# Interface edits in a minibinder against a phage portal protein

The target is a phage portal protein.

Target sequence: MSDKLEKYLSKGKSGRNDETVTVPADGENWSVRRLTTIEVRRAYELAYEDNGDPKESYNEIDVMIVKATEHDFDWNNKDLLLAFNCISKYELPPRILDNPADYAELSKAVNKFQETKDALLKEAKNSSSKTEKQAG

Starting binder: MRDYVRRAAKAVIEDGLDPRFTADLVLDKYPGRGQEVLAILEEIDAELPEPQPRLRALIEAVRRGIRRRS

Backbone model:
């Protein structure tokens, strides 16, 4: 049996890996988890109208931030939505993190964690490959 | 008020937001003014060229929410 096939058989049987990284932004520590390929696809689907135009209310990065942190933060808190005059939780990230640098820390972490998680998993196992080098 | 309620109706119709959650959100935004919210939603419903079942669900959720808060 090929190493590649056995790897993905094992991954499917063991279920989801819930590794997180702590990201400081706006004086808070945010727990950010890795998004799957399917979750990233759904974030892009949510960010566009049926006609293919981008929504004005939120983009795919807003959705990804919510999805990557919702285990640690209640984005559906009604009082919070009311305080920021929001209808959808996906409208909240750029409003809560209204300083662009703080927003950038979370958006960067969500994208970089996808690369960093692959590098971190490789470091935990053993030697590096060129794929892990892209995270540096 | 009117802009917020129109945004809520749009989110329910077009973006699939849950009508019951949305009703609670809008009614809590404007406490004691649920009849004004309902009137705006009914105006939106009357303006649309086709019936929107999701908007009707939002309207019903608002009516229930007004009764629960009264």
């Amino acid at each position: 049996m090929s190493d590649k096939l056995e790897k993905y058989l094992s991954k499917g049987k063991s279920g989801r890996n819930d590794e997180t990284v702590t990201v400081p932004a706006d004086g808070e520590n945010w727990s950010v988890r890795r998004l799957t390929t399917i979750e990233v696809r759904r974030a892009y689907e949510l960010a566009y109208e049926d006609n293919g135009d981008p929504k004005e209310s939120y983009n795919e990065i807003d959705v990804m931030i919510v999805k990557a942190t919702e285990h640690d933060f209640d984005w559906n808190n009604k009082d919070l939505l009311l305080a920021f005059n929001c209808i959808s939780k996906y409208e909240l990230p750029p409003r809560i993190l209204d300083n662009p640098a703080d927003y950038a820390e979370l958006s960067k972490a969500v994208n970089k964690f996808q690369e960093t998680k692959d590098a971190l998993l490789k470091e935990a196992k053993n030697s590096s490959s060129k794929t892990e080098k892209q995270a540096g | 008020m009117r802009d917020y309620v129109r945004r809520a109706a749009k989110a329910v119709i077009e973006d699939g937001l849950d009508p019951r959650f949305t009703a609670d959100l809008v009614l809590d935004k404007y406490p004691g003014r649920g009849q004004e919210v309902l009137a705006i939603l009914e105006e939106i419903d009357a303006e649309l060229p086709e019936p929107q079942p999701r908007l009707r669900a939002l309207i019903e959720a608002v009516r229930r929410g007004i009764r629960r808060r009264s």

All structures and outcomes described here are computed predictions about the binding interface, not measurements.

## Mutant 1

Changing binder aspartate 15 to histidine and leucine 17 to glutamate strengthens predicted binding. In this loop, Asp15 pairs with target Lys55 but lies near the like-charged target Glu49; His15 rests against both and hydrogen-bonds to the glutamate, plausibly relieving repulsion. Glu17 trades leucine's contact with target Ile87 for a hydrogen bond to target Ser88. Either edit may be responsible, and both enter the incumbent, the best design so far.

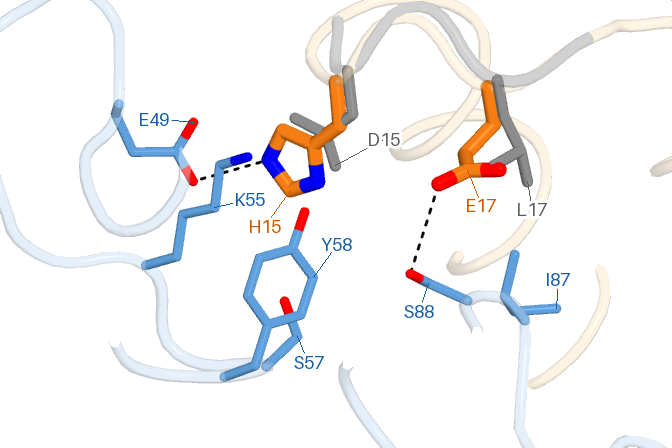
Aspartate 15 to histidine and leucine 17 to glutamate, with old side chains gray, new ones orange, and target residues including Glu49, Lys55 and Ser88 blue. Throughout, dashed lines are the polar contacts of just the one model drawn; some don't hold up in repeat predictions, and the text doesn't count them.

## Mutant 2

With arginine 7 to phenylalanine and aspartate 24 to tryptophan, predicted binding is much weaker. No reliable placement emerges. On helix 1, Arg7 forms a salt bridge with target Glu91 and a hydrogen bond to the target's Asn85 backbone, neither of which phenylalanine's side chain can supply. Added bulk at position 24 may also matter.

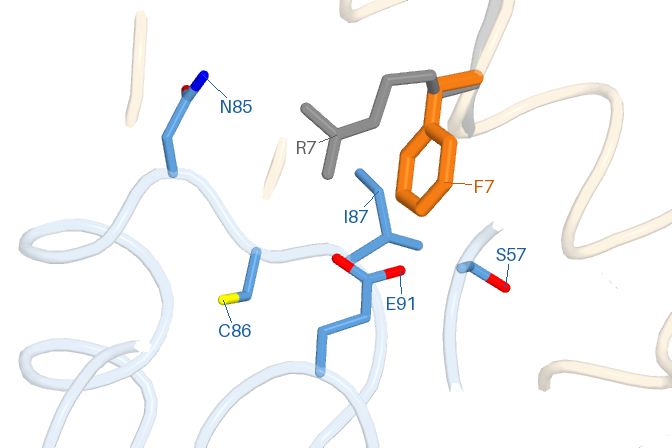
Arginine 7 to phenylalanine, overlaid on the incumbent's pose near target Asn85, Ile87 and Glu91.

## Mutant 3

Aspartate 24 to asparagine and aspartate 28 to alanine, both on helix 2, greatly weaken predicted binding. Position 24 still only grazes target Lys78, while Ala28 touches that lysine without Asp28's salt bridge. Removing negative charge here is the likely cost.

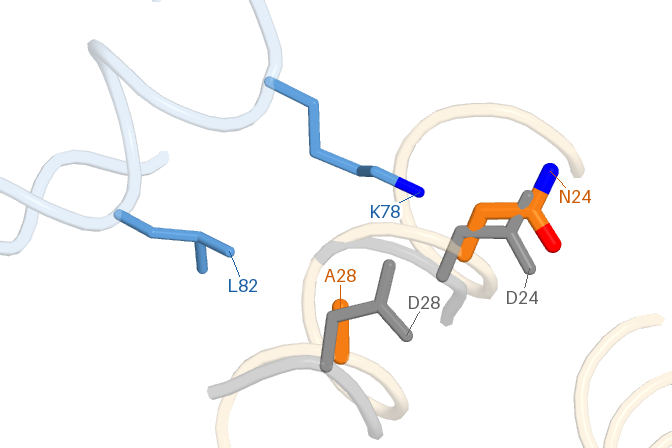
Aspartate 28 to alanine and aspartate 24 to asparagine, beside target Lys78 and Leu82.

## Mutant 4

This mutant combines alanine 8 to tyrosine with histidine 15 to aspartate, and modelled binding is far weaker. Its pose is uncertain. Tyrosine may crowd the spot where Ala8 brushes target Ile87, and aspartate may restore repulsion with target Glu49.

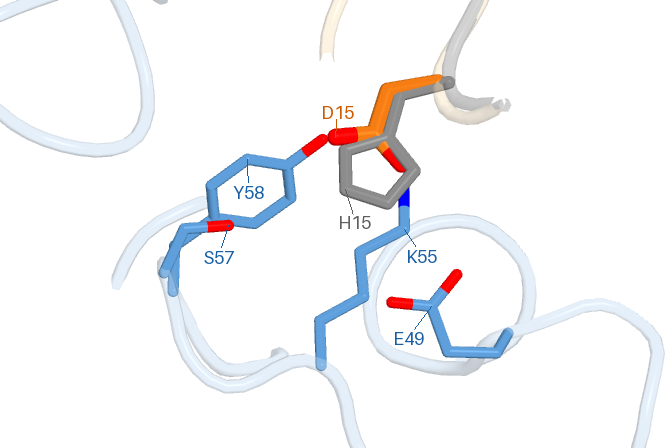
Histidine 15 to aspartate, superimposed on the incumbent's pose near target Glu49 and Lys55.

## Mutant 5

Alanine 8 to methionine and histidine 15 to arginine leave predicted binding essentially unchanged. The binder sits differently, with Met8 against target Arg42 and Arg15 lacking a consistent partner. The new arrangement may offset the loss of His15's contacts, but the incumbent stays.

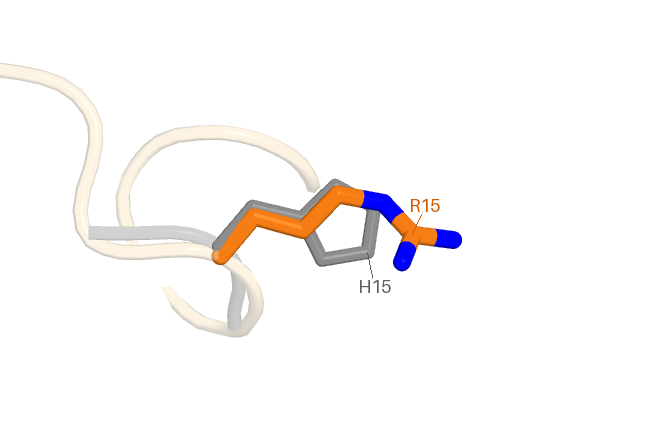
Histidine 15 to arginine, with the incumbent overlaid on the new pose and no target residue near enough to draw.

## Mutant 6

Predicted binding weakens sharply with histidine 15 to aspartate and lysine 29 to arginine. Asp15 regains its salt bridge to target Lys55 but loses the hydrogen bond to target Glu49. On helix 2, Arg29 still touches target Leu82 but lacks lysine's hydrogen bond to target Asn85. Either loss could contribute.

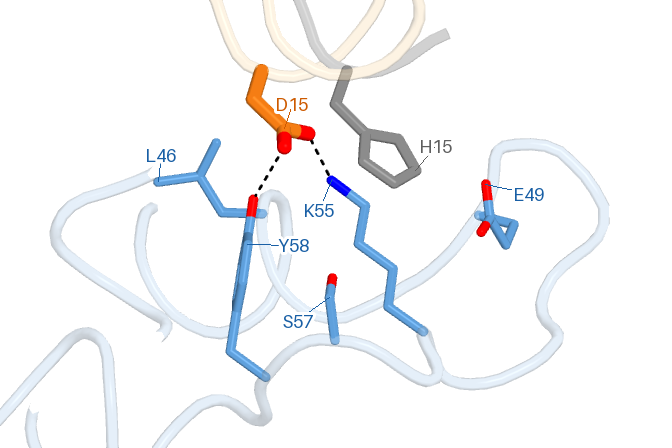
Histidine 15 to aspartate, near target Leu46, Glu49 and Lys55.

## Mutant 7

Tyrosine 4 to phenylalanine, paired with arginine 7 to glutamate, gives much weaker computed binding. The binder cannot be placed with confidence. Phenylalanine lacks the hydroxyl for Tyr4's bond to the target's Cys86 backbone, and Glu7 would face target Glu91, probably turning attraction into repulsion.

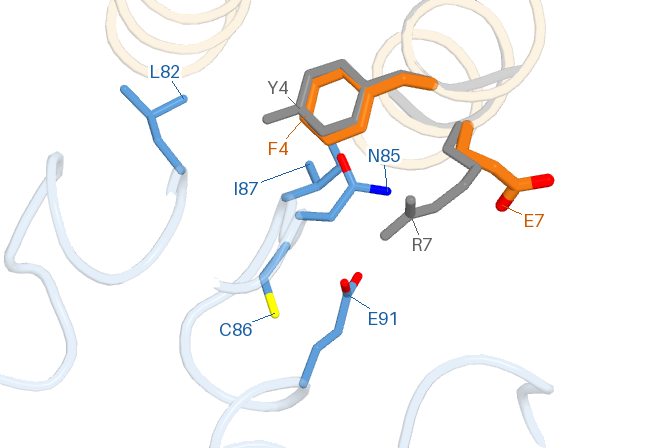
Tyrosine 4 to phenylalanine and arginine 7 to glutamate, overlaid on the incumbent's pose near target Cys86, Ile87 and Glu91.

## Mutant 8

After histidine 15 to alanine and lysine 29 to methionine, predicted binding is far weaker. There is no dependable pose to inspect, but neither replacement could keep the side-chain hydrogen bonds to target Glu49 and Asn85.

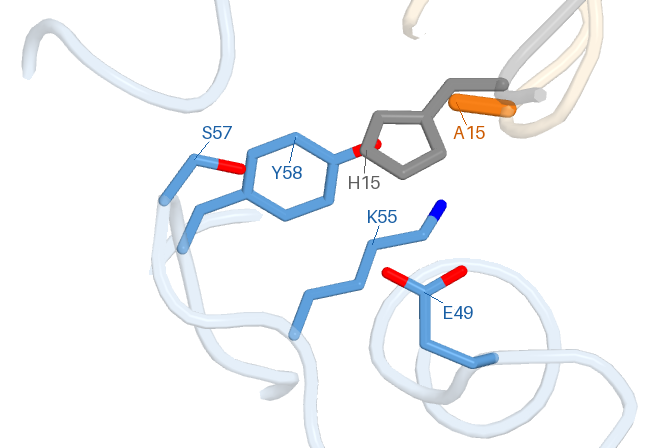
Histidine 15 to alanine, near target Glu49 and Lys55.

## Mutant 9

Aspartate 28 to threonine and lysine 29 to methionine weaken modelled binding substantially. Thr28 lies against target Leu82 instead of pairing with target Lys78, and Met29 touches target Leu82 and Asn85 without a hydrogen bond. Binder Asp24 takes over the salt bridge, apparently without making up the loss.

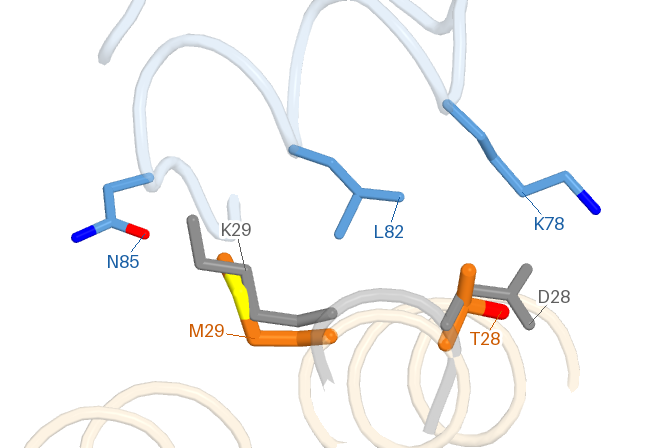
Lysine 29 to methionine and aspartate 28 to threonine, beside target Lys78, Leu82 and Asn85.

## Mutant 10

With tyrosine 4 to phenylalanine and valine 62 to alanine, predicted binding is stronger. Phe4 keeps the ring against target Asn85 and Ile87 while giving up the hydrogen bond to the target's Cys86 backbone. Position 62, on helix 4, has no lasting target contact before or after. The contacts do not explain the gain, and both edits pass into the incumbent.

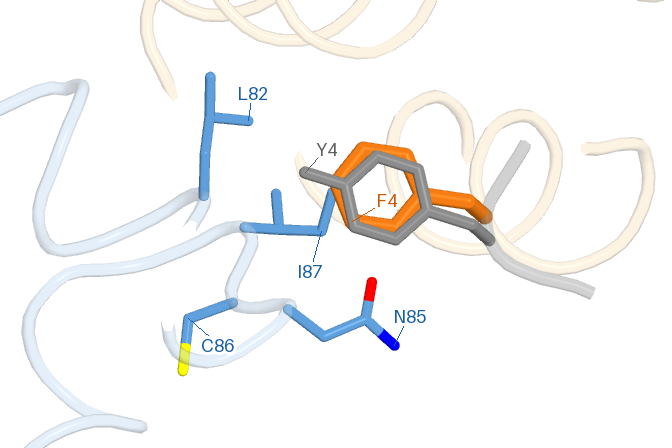
Tyrosine 4 to phenylalanine, near target Asn85, Cys86 and Ile87.

## Mutant 11

Phenylalanine 4 to tyrosine and lysine 29 to alanine make predicted binding much weaker. Tyr4 recovers its backbone hydrogen bond, whereas Ala29 loses the bond to target Asn85 and scarcely reaches target Leu82. The cost cannot be assigned to either edit alone.

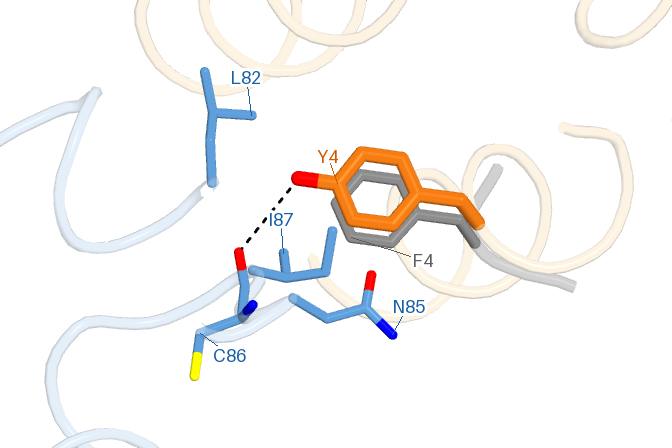
Phenylalanine 4 to tyrosine, beside target Asn85, Cys86 and Ile87.

## Mutant 12

For phenylalanine 4 to tryptophan with alanine 8 to arginine, computed binding is far weaker. The binder shifts so that both new residues engage target Glu45, with Arg8 also close to the positive target Arg42. That repulsion and the loss of Phe4's packing may outweigh the new bonds.

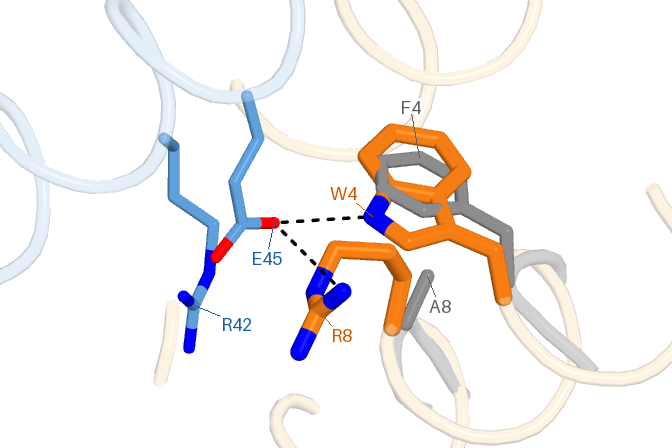
Phenylalanine 4 to tryptophan and alanine 8 to arginine near target Arg42 and Glu45, with the incumbent overlaid on the new pose.

## Mutant 13

Combining phenylalanine 4 to tyrosine with histidine 15 to tryptophan greatly weakens predicted binding. The pose is unresolved, though tryptophan may be too large to reproduce His15's hydrogen bond to target Glu49.

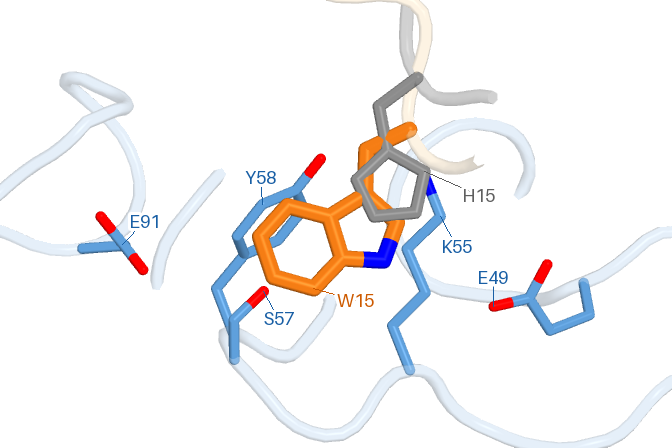
Histidine 15 to tryptophan, near target Glu49, Lys55 and Tyr58.

## Mutant 14

Glutamate 14 to arginine and lysine 29 to glycine yield stronger predicted binding. On helix 1, Arg14 replaces a like-charge approach to target Glu49 with a salt bridge, a plausible source of the gain. Gly29 loses the bond to target Asn85 and most contact with target Leu82, but binder Phe4 now reaches that leucine, and binder Asp24 settles against target Lys78. Lys29 is thus dispensable in this setting, and the incumbent takes both edits.

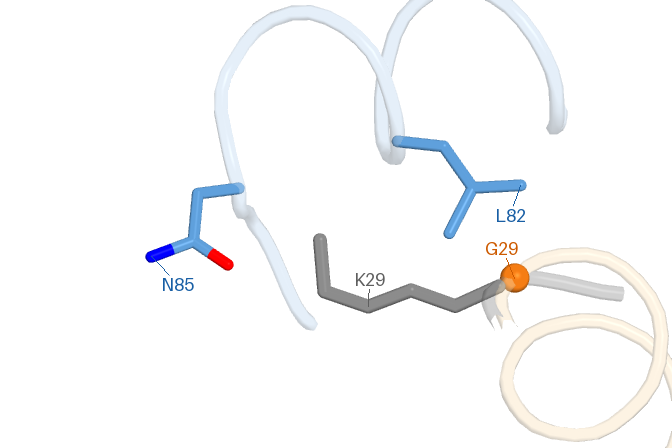
Lysine 29 to glycine, beside target Leu82 and Asn85.

## Mutant 15

Phenylalanine 4 to leucine and phenylalanine 21 to asparagine leave modelled binding much weaker. No trustworthy pose results. In the incumbent, Phe4 covers target Leu82 and Asn85 through Ile87, while Phe21 on helix 2 meets target Asn76, Lys78 and Leu81. Smaller side chains probably cover these surfaces poorly.

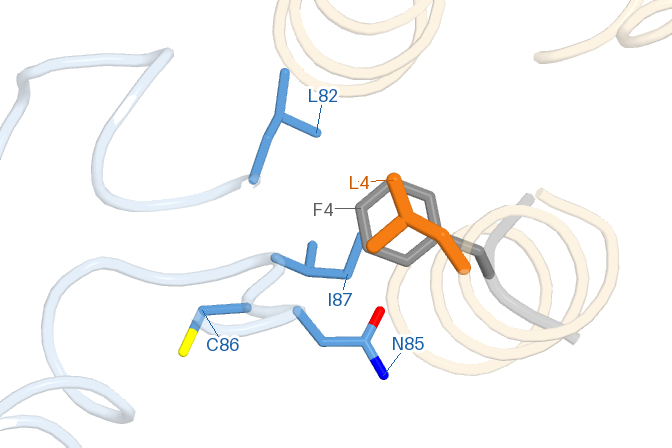
Phenylalanine 4 to leucine, near target Leu82, Asn85 and Ile87.

## Mutant 16

With histidine 15 to asparagine and leucine 25 to tryptophan, binding is predicted to be far weaker. The binder's placement is unclear. Leu25 nestles among target Lys78, Leu81, Leu82 and Ile87, where tryptophan may not fit, and Asn15 may fall short of target Glu49.

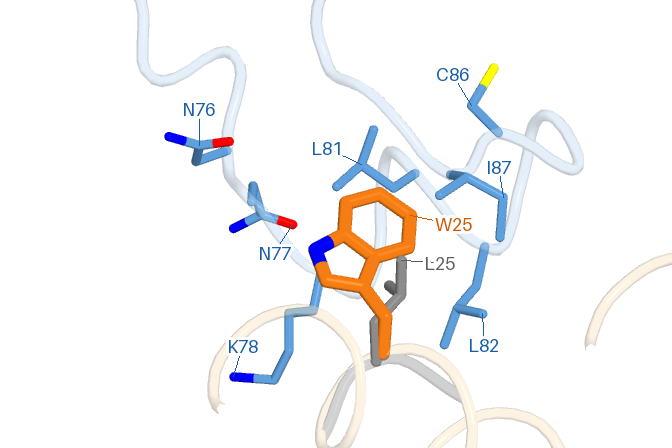
Leucine 25 to tryptophan, superimposed on the incumbent's pose among target Lys78, Leu81, Leu82 and Ile87.

## Mutant 17

Histidine 15 to tryptophan and aspartate 24 to tyrosine weaken predicted binding. Trp15 lies against target Lys55, Ser57 and Tyr58 but makes no hydrogen bond to target Glu49, and Tyr24 only skims target Lys78. A new salt bridge from binder Lys10 to target Glu56 seems insufficient compensation.

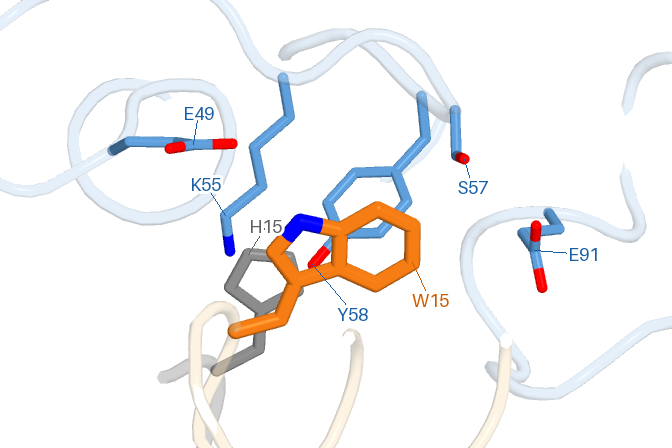
Histidine 15 to tryptophan, beside target Glu49, Lys55, Ser57 and Tyr58.

## Mutant 18

Changing arginine 7 to histidine and glycine 29 to phenylalanine makes computed binding much weaker. The complex cannot be modelled reliably. Histidine, shorter and mostly neutral, is unlikely to preserve the salt bridge to target Glu91, and Phe29 may crowd target Leu82.

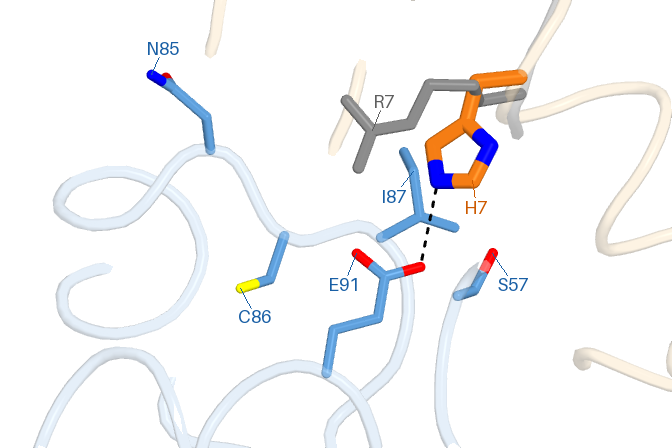
Arginine 7 to histidine, near target Asn85, Ile87 and Glu91.

## The final design and what the predictions favor

Mutant 14 is the best design overall, with a confidently modelled interface and far stronger predicted binding than the start. It carries the new residues Phe4, Arg14, His15, Glu17, Gly29 and Ala62.

Final binder: MRDFVRRAAKAVIRHGEDPRFTADLVLDGYPGRGQEVLAILEEIDAELPEPQPRLRALIEAARRGIRRRS

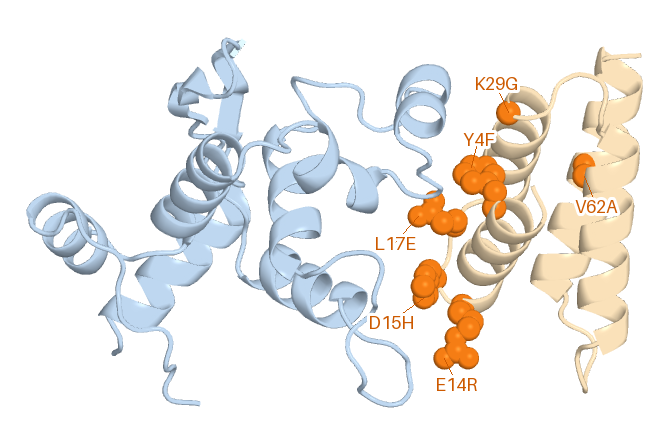
The final complex, with the target pale blue, the binder pale orange and side chains that differ from the start as orange spheres.

Because edits come in pairs, preferences at single positions are inferences. The predictions favor hydrophobic cover over the target's Leu81, Leu82 and Ile87, supplied by phenyl rings at binder positions 4 and 21 and leucine at 25.

Around that patch, they favor complementary polar groups. Binder Arg7 pairs with target Glu91, binder Lys10, Arg14 and His15 engage target Glu49, and binder Glu17 bonds to target Ser88. Aspartates at binder positions 24 and 28, near target Lys78, also appear worth keeping, although Asp28 makes no steady contact in the final complex. Position 29 can be as small as glycine, at least alongside Arg14.

The predictions argue against placing acids near target Glu49, replacing binder Arg7, shrinking both phenylalanines, or introducing tryptophan at binder positions 4, 15, 24 or 25.